The target is plastocyanin from Sulfitobacter.

Target sequence: MLKYSRKSALAFASALSLLASTAQAEEHVVLVLDGSYFPSLVYASPGDTIVFQNDSDNSQTVSGPEGSWTSGPMSPDAEYSLQLEETTPLTFSGEGSDGEMAEGEISYASAPGASE

Starting binder, a 72-residue minibinder: MSLKEKLEKVAEQMDPGTKRFAKDVLKKGKRSIRERIFKRMKEIAKKNPPLYSEAFKKFLELLEELLKEEEQ

All structures and binding effects described here are computed predictions that experiments would have to confirm.

What happens when the starting design, the first reference, receives F21L and I44L? The binder's Phe21 lies against target Leu31, Leu33, Ser36, Tyr37 and Phe38, while its Ile44 meets Val29, Leu31 and Phe38.

Prediction: The modelled interface deteriorates sharply, and the variant has no reliable placement on the target. Both leucines are hydrophobic, so shape probably matters here as well as greasiness, though either substitution could be responsible.

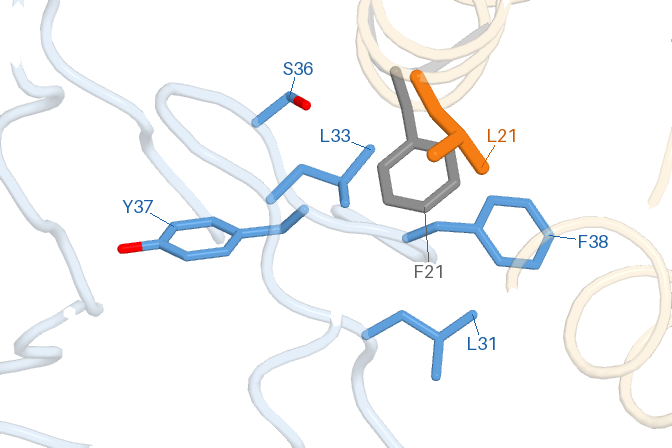
F21L laid onto the reference pose near target Leu31, Leu33 and Phe38, with the old side chain gray, the new one orange and target residues blue. Each close-up shows one of several predicted models, with close polar atoms joined by dashes; the discussion ignores those that don't recur across predictions.

How does the binder respond to I37E with F56A? Its helical residue Ile37 touches target Leu33 and Asp55, and Phe56, in the next helix, touches target Phe38.

Prediction: The modelled interface deteriorates greatly and the pose shifts. Glu37 keeps only Leu33, Ala56 makes no lasting contact, and binder Arg20 loses several contacts while gaining a salt bridge to target Glu105. Charge repulsion near Asp55 and lost cover over Phe38 are both plausible causes.

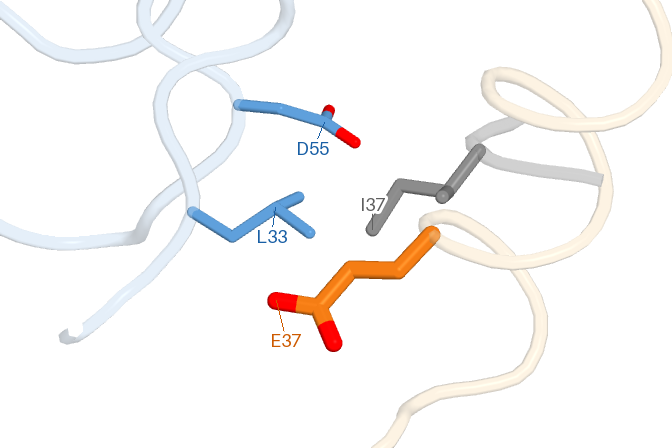
I37E with target Leu33 and Asp55.

What do R40K and P50G do together? Binder Arg40 rests on target Leu31, hydrogen-bonds to Gln53 and forms a salt bridge with Asp55. Pro50, in a binder loop, has no steady partner.

Prediction: The modelled interface improves, and this variant becomes the reference. Lys40 preserves the Leu31 contact and both polar bonds, while Gly50 grazes target Pro112 and Gly113. The slimmer lysine may fit better, or glycine may relax the loop; the pair does not separate these effects.

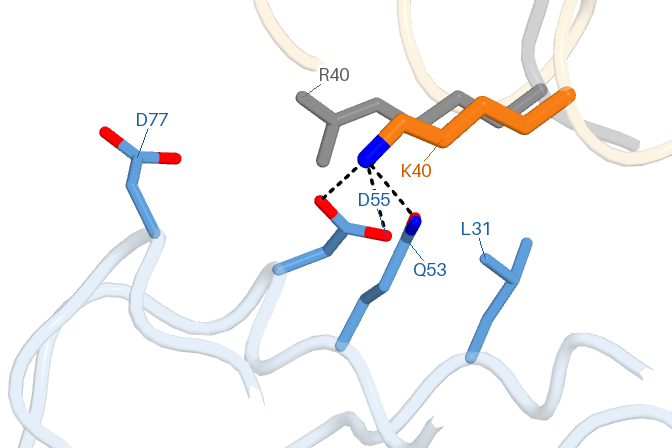
R40K with target Leu31, Gln53, Asp55 and Asp77.

What follows from I44F and F56V? In the new reference, binder Ile44 touches target Val29, Leu31, Phe38 and Pro39, and binder Phe56 leans on Phe38.

Prediction: The modelled interface deteriorates. Phe44 retains only Phe38 and Pro39, and both Val56 and binder Tyr52 lose touch with Phe38. A rigid ring may sit poorly where branched isoleucine fitted, and valine seems too short to replace Phe56.

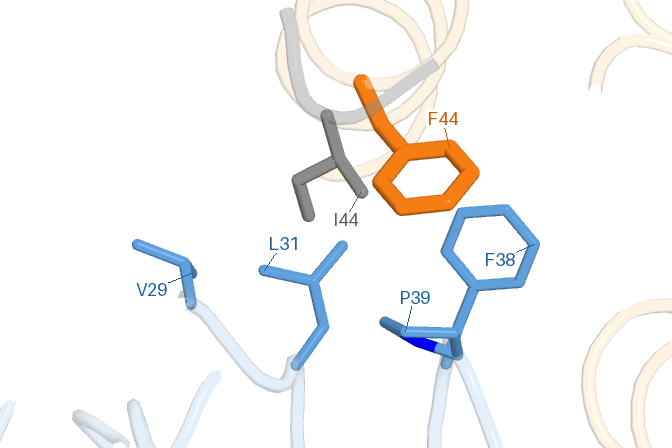
I44F with target Val29, Leu31, Phe38 and Pro39.

How do F21W and Y52S fare? Binder Phe21 covers the target's strand surface from Leu31 to Phe38, and the binder's loop residue Tyr52 also meets Phe38.

Prediction: There is a large deterioration in the modelled interface. Trp21 keeps the old contacts and adds target Val32, but Ser52 and binder Thr18 no longer reach Phe38. Binder Leu51 moves onto Phe38, leaving target Tyr43 and Pro112. The bigger ring or the loss of tyrosine may disturb the surrounding packing.

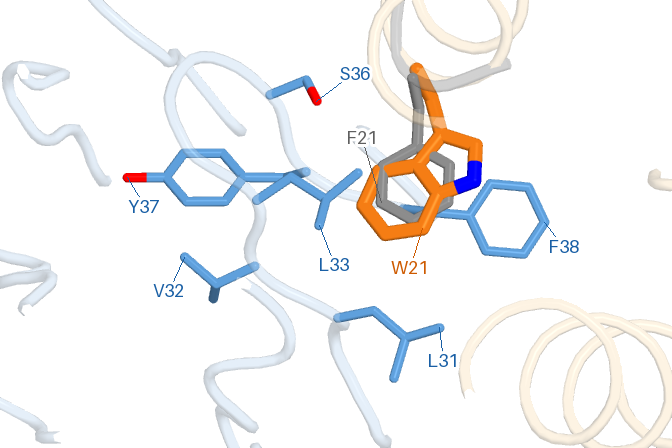
F21W with target Leu31, Val32, Leu33 and Ser36 through Phe38.

What is the effect of K46E and L51A? Binder Lys46 has no lasting target contact, whereas Leu51 sits against target Tyr43 and Pro112.

Prediction: The modelled interface is essentially unchanged, so the reference stays. Glu46 makes no steady contact either, and Ala51 still reaches Tyr43. Leucine's extra bulk appears dispensable here.

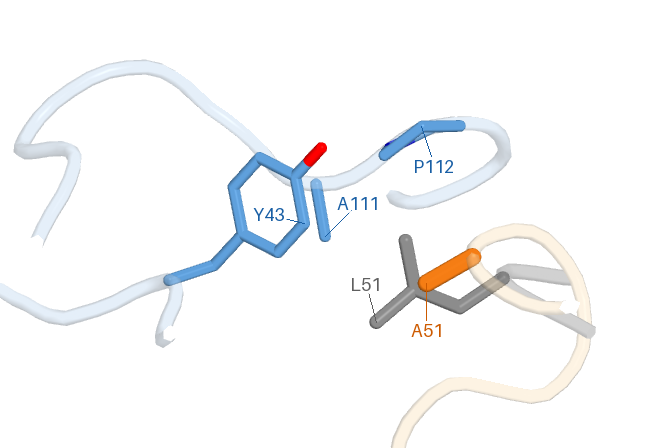
L51A with target Tyr43, Ala111 and Pro112.

What comes of R36K with M41K? Both sit in the binder's third helix, where Arg36 only brushes target Asp77 and Met41 lies against target Phe38.

Prediction: The modelled interface deteriorates severely, leaving no trustworthy pose. Burying a charge beside Phe38 is the likelier problem, since R36K conserves charge at a marginal contact, but neither substitution is tested alone.

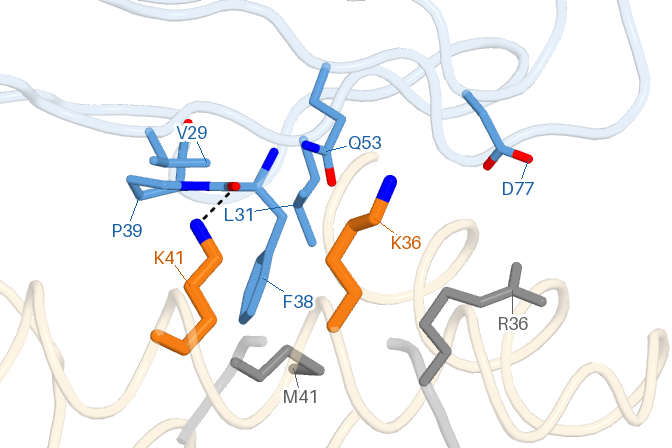
M41K and R36K with target residues including Phe38 and Asp77.

And what of R20F with M41R? Binder Arg20 hydrogen-bonds to the backbone of target Gly35 and Met101, touches Ser36 and forms a salt bridge with Glu100. Binder Met41 contacts Phe38.

Prediction: The modelled interface again deteriorates steeply, and the binder cannot be placed with confidence. Phenylalanine cannot make arginine's polar bonds, and position 41 once more brings charge to a hydrophobic surface. Either could explain the loss.

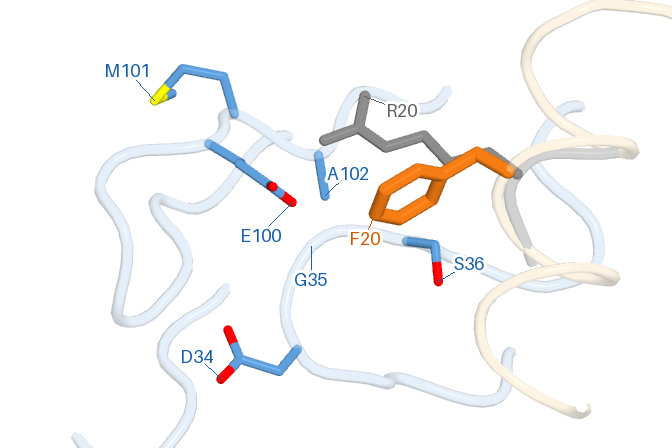
R20F laid onto the reference pose near target Gly35, Ser36, Glu100 and Met101.

What happens with R20N and F21G? These neighbors in the binder's second helix hold the polar bonds to target Gly35, Glu100 and Met101 and the broad contact from Leu31 to Phe38, respectively.

Prediction: A major deterioration of the modelled interface follows. Asn20 just skims Ser36, and Gly21 has only faint contact with the strand surface. New bonds from binder Gly17 to target Ser40 and from binder Lys30 to target Asp57 do not compensate. Removing the ring probably leaves a cavity, and glycine may also destabilize the helix.

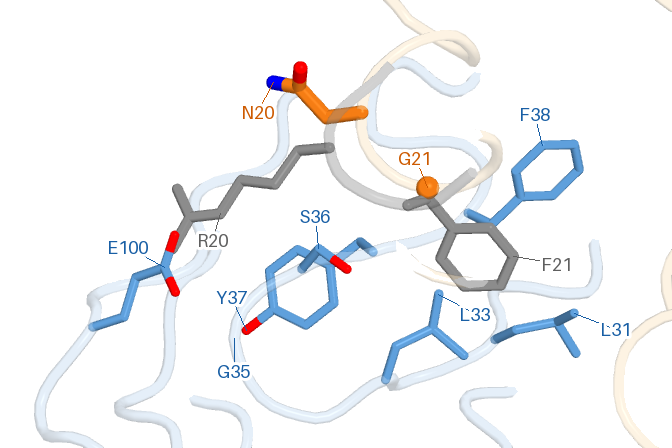
F21G and R20N with target residues including Leu33, Ser36, Phe38 and Glu100.

How does the design take R20K and I37L? Binder Arg20 reaches target Gly35, Ser36, Glu100 and Met101, while binder Ile37 now touches only Asp55.

Prediction: The modelled interface holds about level, and the reference is retained. Lys20 keeps the Gly35 hydrogen bond and the Ser36 contact, and Leu37 meets both Leu33 and Asp55. Arginine's bonds to Glu100 and Met101 seem expendable, unless the added leucine contact offsets their loss.

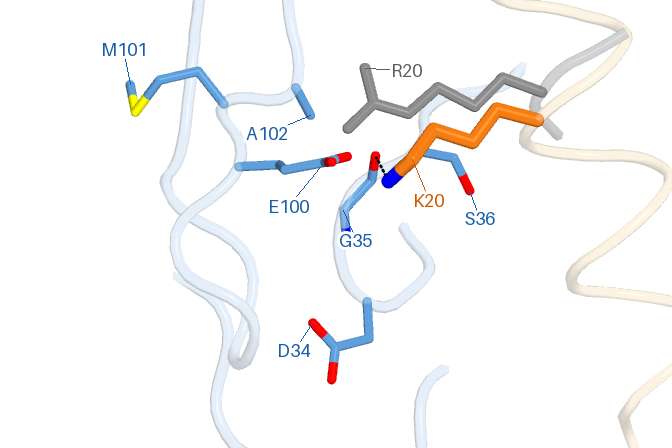
R20K with target Gly35, Ser36, Glu100 and Met101.

What do D24E and I44V bring? Binder Asp24 hydrogen-bonds to target Ser36, and binder Ile44 spans Val29, Leu31, Phe38 and Pro39.

Prediction: The modelled interface shows no real change, and neither substitution is kept. Glu24 trades the hydrogen bond for contact with Leu33, Val44 gives up Leu31, and binder Arg20 slips off Ser36. Valine shares isoleucine's branching near the backbone, which may preserve enough of the fit.

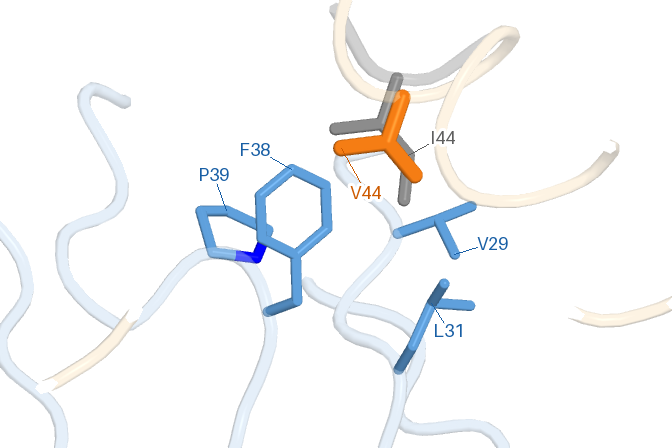
I44V with target Val29, Leu31, Phe38 and Pro39.

Where do R20S and K40I lead? Binder Arg20 bonds to target Gly35, Glu100 and Met101, and binder Lys40 lies over Leu31 while bonding to Gln53 and Asp55.

Prediction: The modelled interface deteriorates drastically, with no dependable pose. Both long, positive side chains are gone from an acidic target, and isoleucine cannot supply lysine's polar bonds. That probably accounts for the result, though each substitution's share is unknown.

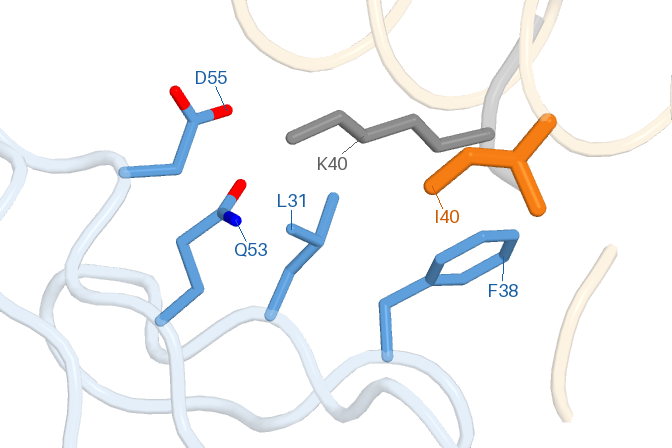
K40I with target Leu31, Phe38, Gln53 and Asp55.

What results from M41F and Y52F? Binder Met41 and Tyr52 both touch target Phe38.

Prediction: The modelled interface deteriorates. Phe41 keeps Phe38 and adds Leu31, but Phe52 has no stable contact, and binder Leu51 leaves target Tyr43 and Pro112. A stiff ring replacing flexible methionine may displace the nearby loop, or the tyrosine hydroxyl may help position it.

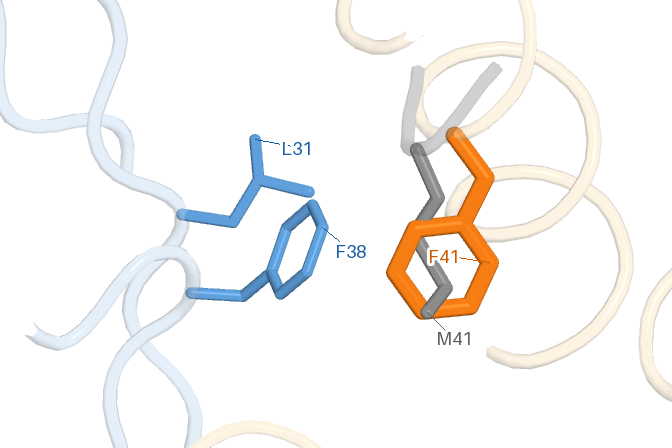
M41F with target Leu31 and Phe38.

How does G17K combine with R20K? In the binder's second helix, Gly17 lightly touches target Tyr37 and Ser40, and Arg20 engages Gly35, Ser36, Glu100 and Met101.

Prediction: The modelled interface improves, making this the new reference. Lys17 reaches Ser40 and Glu103, while Lys20 keeps Gly35 and Ser36. Lysine at 17 adds surface and positive charge near a glutamate, and suits a helix better than glycine. Since R20K earlier belonged to a neutral pair, G17K is the likelier contributor, though it is not isolated.

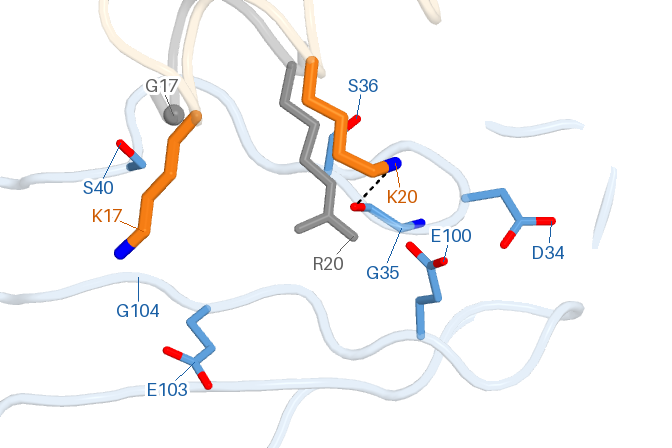
R20K and G17K with target residues including Gly35, Ser36, Ser40 and Glu103.

What about K28R with L51A? Both lie in binder loops, Lys28 forming a salt bridge with target Asp57 and Leu51 touching target Tyr43 and Pro112.

Prediction: An improvement in the modelled interface carries both substitutions into the reference. Arg28 exchanges the salt bridge for a hydrogen bond to the Asp55 backbone and contact with Ser56. Ala51 only grazes its old partners, and binder Asn48 gains target Ala111. Arginine's reach may suit this target loop, while the smaller alanine may let Asn48 approach.

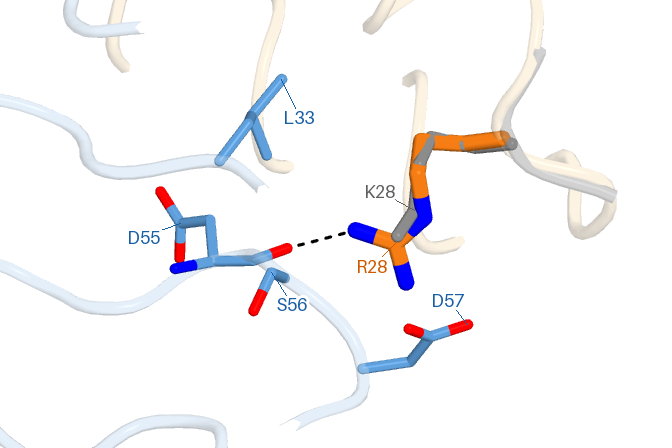
K28R with target Leu33, Asp55, Ser56 and Asp57.

What do K20F and P49M do to this reference? Binder Lys20 now rests against target Ser36, and the loop residue Pro49 has no regular partner.

Prediction: The modelled interface deteriorates sharply. Neither new residue holds a target contact, and binder Lys17, Asp24 and Arg28 lose their links to Glu103, Ser36 and Ser56, respectively. A ring probably suits the polar surroundings of position 20 poorly, although removing proline could also reshape its loop.

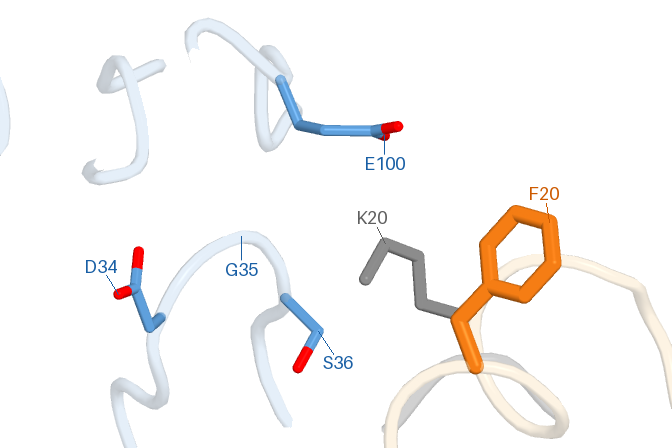
K20F with target Asp34, Gly35, Ser36 and Glu100.

How do K23Y and N48E play out? Binder Lys23 makes no persistent target contact, and Asn48 touches target Ala111.

Prediction: The modelled interface undergoes a large deterioration. Tyr23 finds no partner, Glu48 leaves Ala111 to hydrogen-bond with target His28, and binder Lys17 loses Glu103. These contacts hardly explain so large a drop. Both substitutions make the binder more negative, which may be unfavorable against an acidic target.

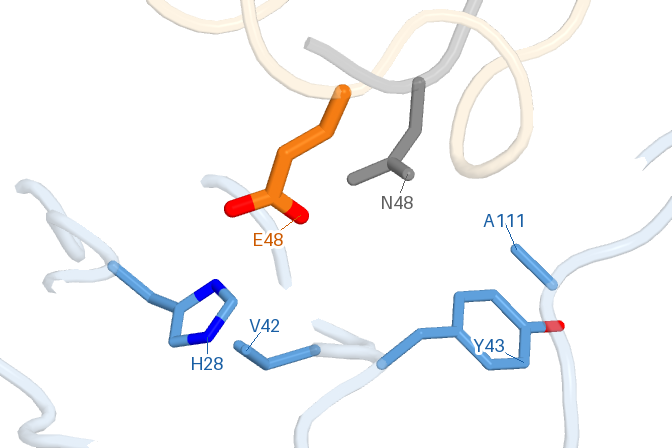
N48E with target His28, Val42, Tyr43 and Ala111.

What happens when K40R accompanies I44V? Binder Lys40 contacts target Leu31, Gln53 and Asp55, and Ile44, one turn along the helix, meets Val29, Leu31, Phe38 and Pro39.

Prediction: The modelled interface deteriorates greatly. Arg40 keeps Leu31 and Gln53 but loses the Asp55 salt bridge, and Val44 loses Val29 and Leu31. Binder Arg28 gains a bridge to Asp57, while Lys17 leaves Glu103. Arginine made the Asp55 bridge in the starting design and valine was tolerated earlier, so the trouble may lie in their combination or in the altered surroundings.

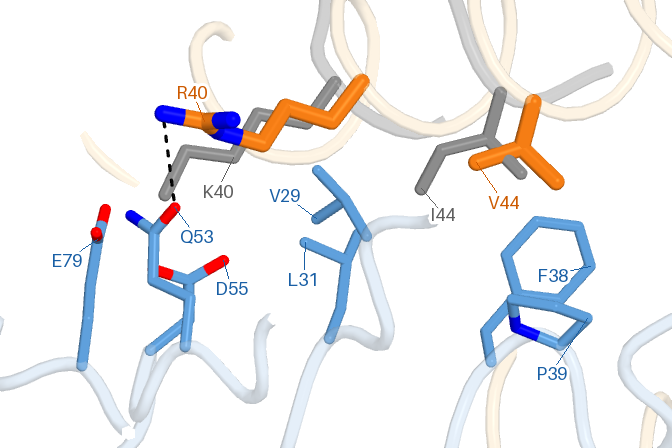
K40R and I44V with target residues including Val29, Leu31, Gln53 and Asp55.

What is the outcome of K39R and F56L? Binder Lys39 has no steady contact, while Phe56 sits against target Phe38.

Prediction: The modelled interface stays much the same, and the reference stands. Arg39 finds no partner, and Leu56 still reaches Phe38, as alanine and valine did not. Binder Ala51 and Tyr52 gain contact with target Tyr43 and Pro39, respectively. Position 56 seems to need hydrophobic reach more than an aromatic ring.

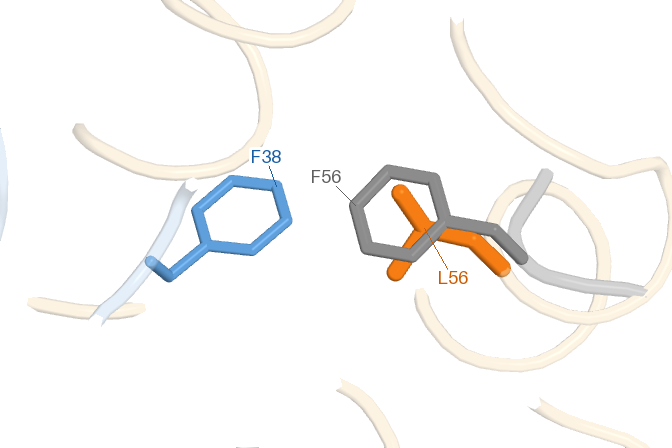
F56L with target Phe38.

The best design overall carries G17K, R20K, K28R, R40K, P50G and L51A. Its modelled interface is greatly improved over the start and is predicted with confidence.

Final sequence: MSLKEKLEKVAEQMDPKTKKFAKDVLKRGKRSIRERIFKKMKEIAKKNPGAYSEAFKKFLELLEELLKEEEQ

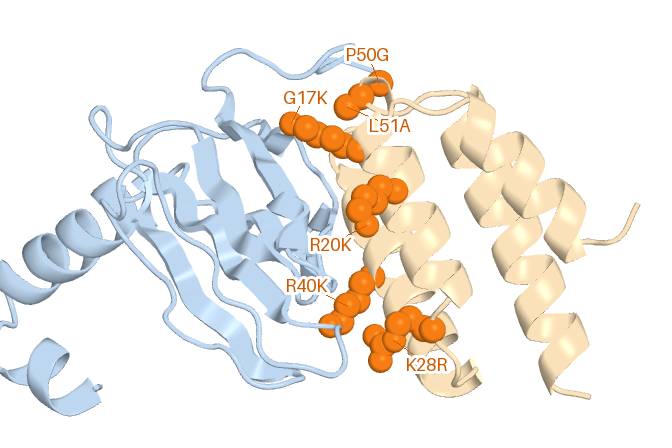
The final complex, with the target pale blue, the binder pale orange and side chains that differ from the start as orange spheres.

What, then, does this target want from a binder? With the caution that every substitution was tried in a pair, the predictions favor closely fitted hydrophobic cover over target Val29, Leu31, Leu33 and especially Phe38. On the binder, that means phenylalanine at 21, methionine at 41, isoleucine at 44, tyrosine at 52 and phenylalanine or leucine at 56.

Around this core, they favor long, positive binder side chains: Lys40 for target Gln53 and Asp55, Lys17 toward Ser40 and Glu103, lysine or arginine at 20 beside Gly35 and Ser36, and Arg28 against the loop at Asp55 and Ser56. Small residues are accommodated at binder positions 50 and 51.

The predictions argue against charge at binder position 41, resizing Phe21, extra rings at 41 or 44, short side chains at 52 or 56, uncharged residues at 20 or 40, and new acidic residues at 37 or 48.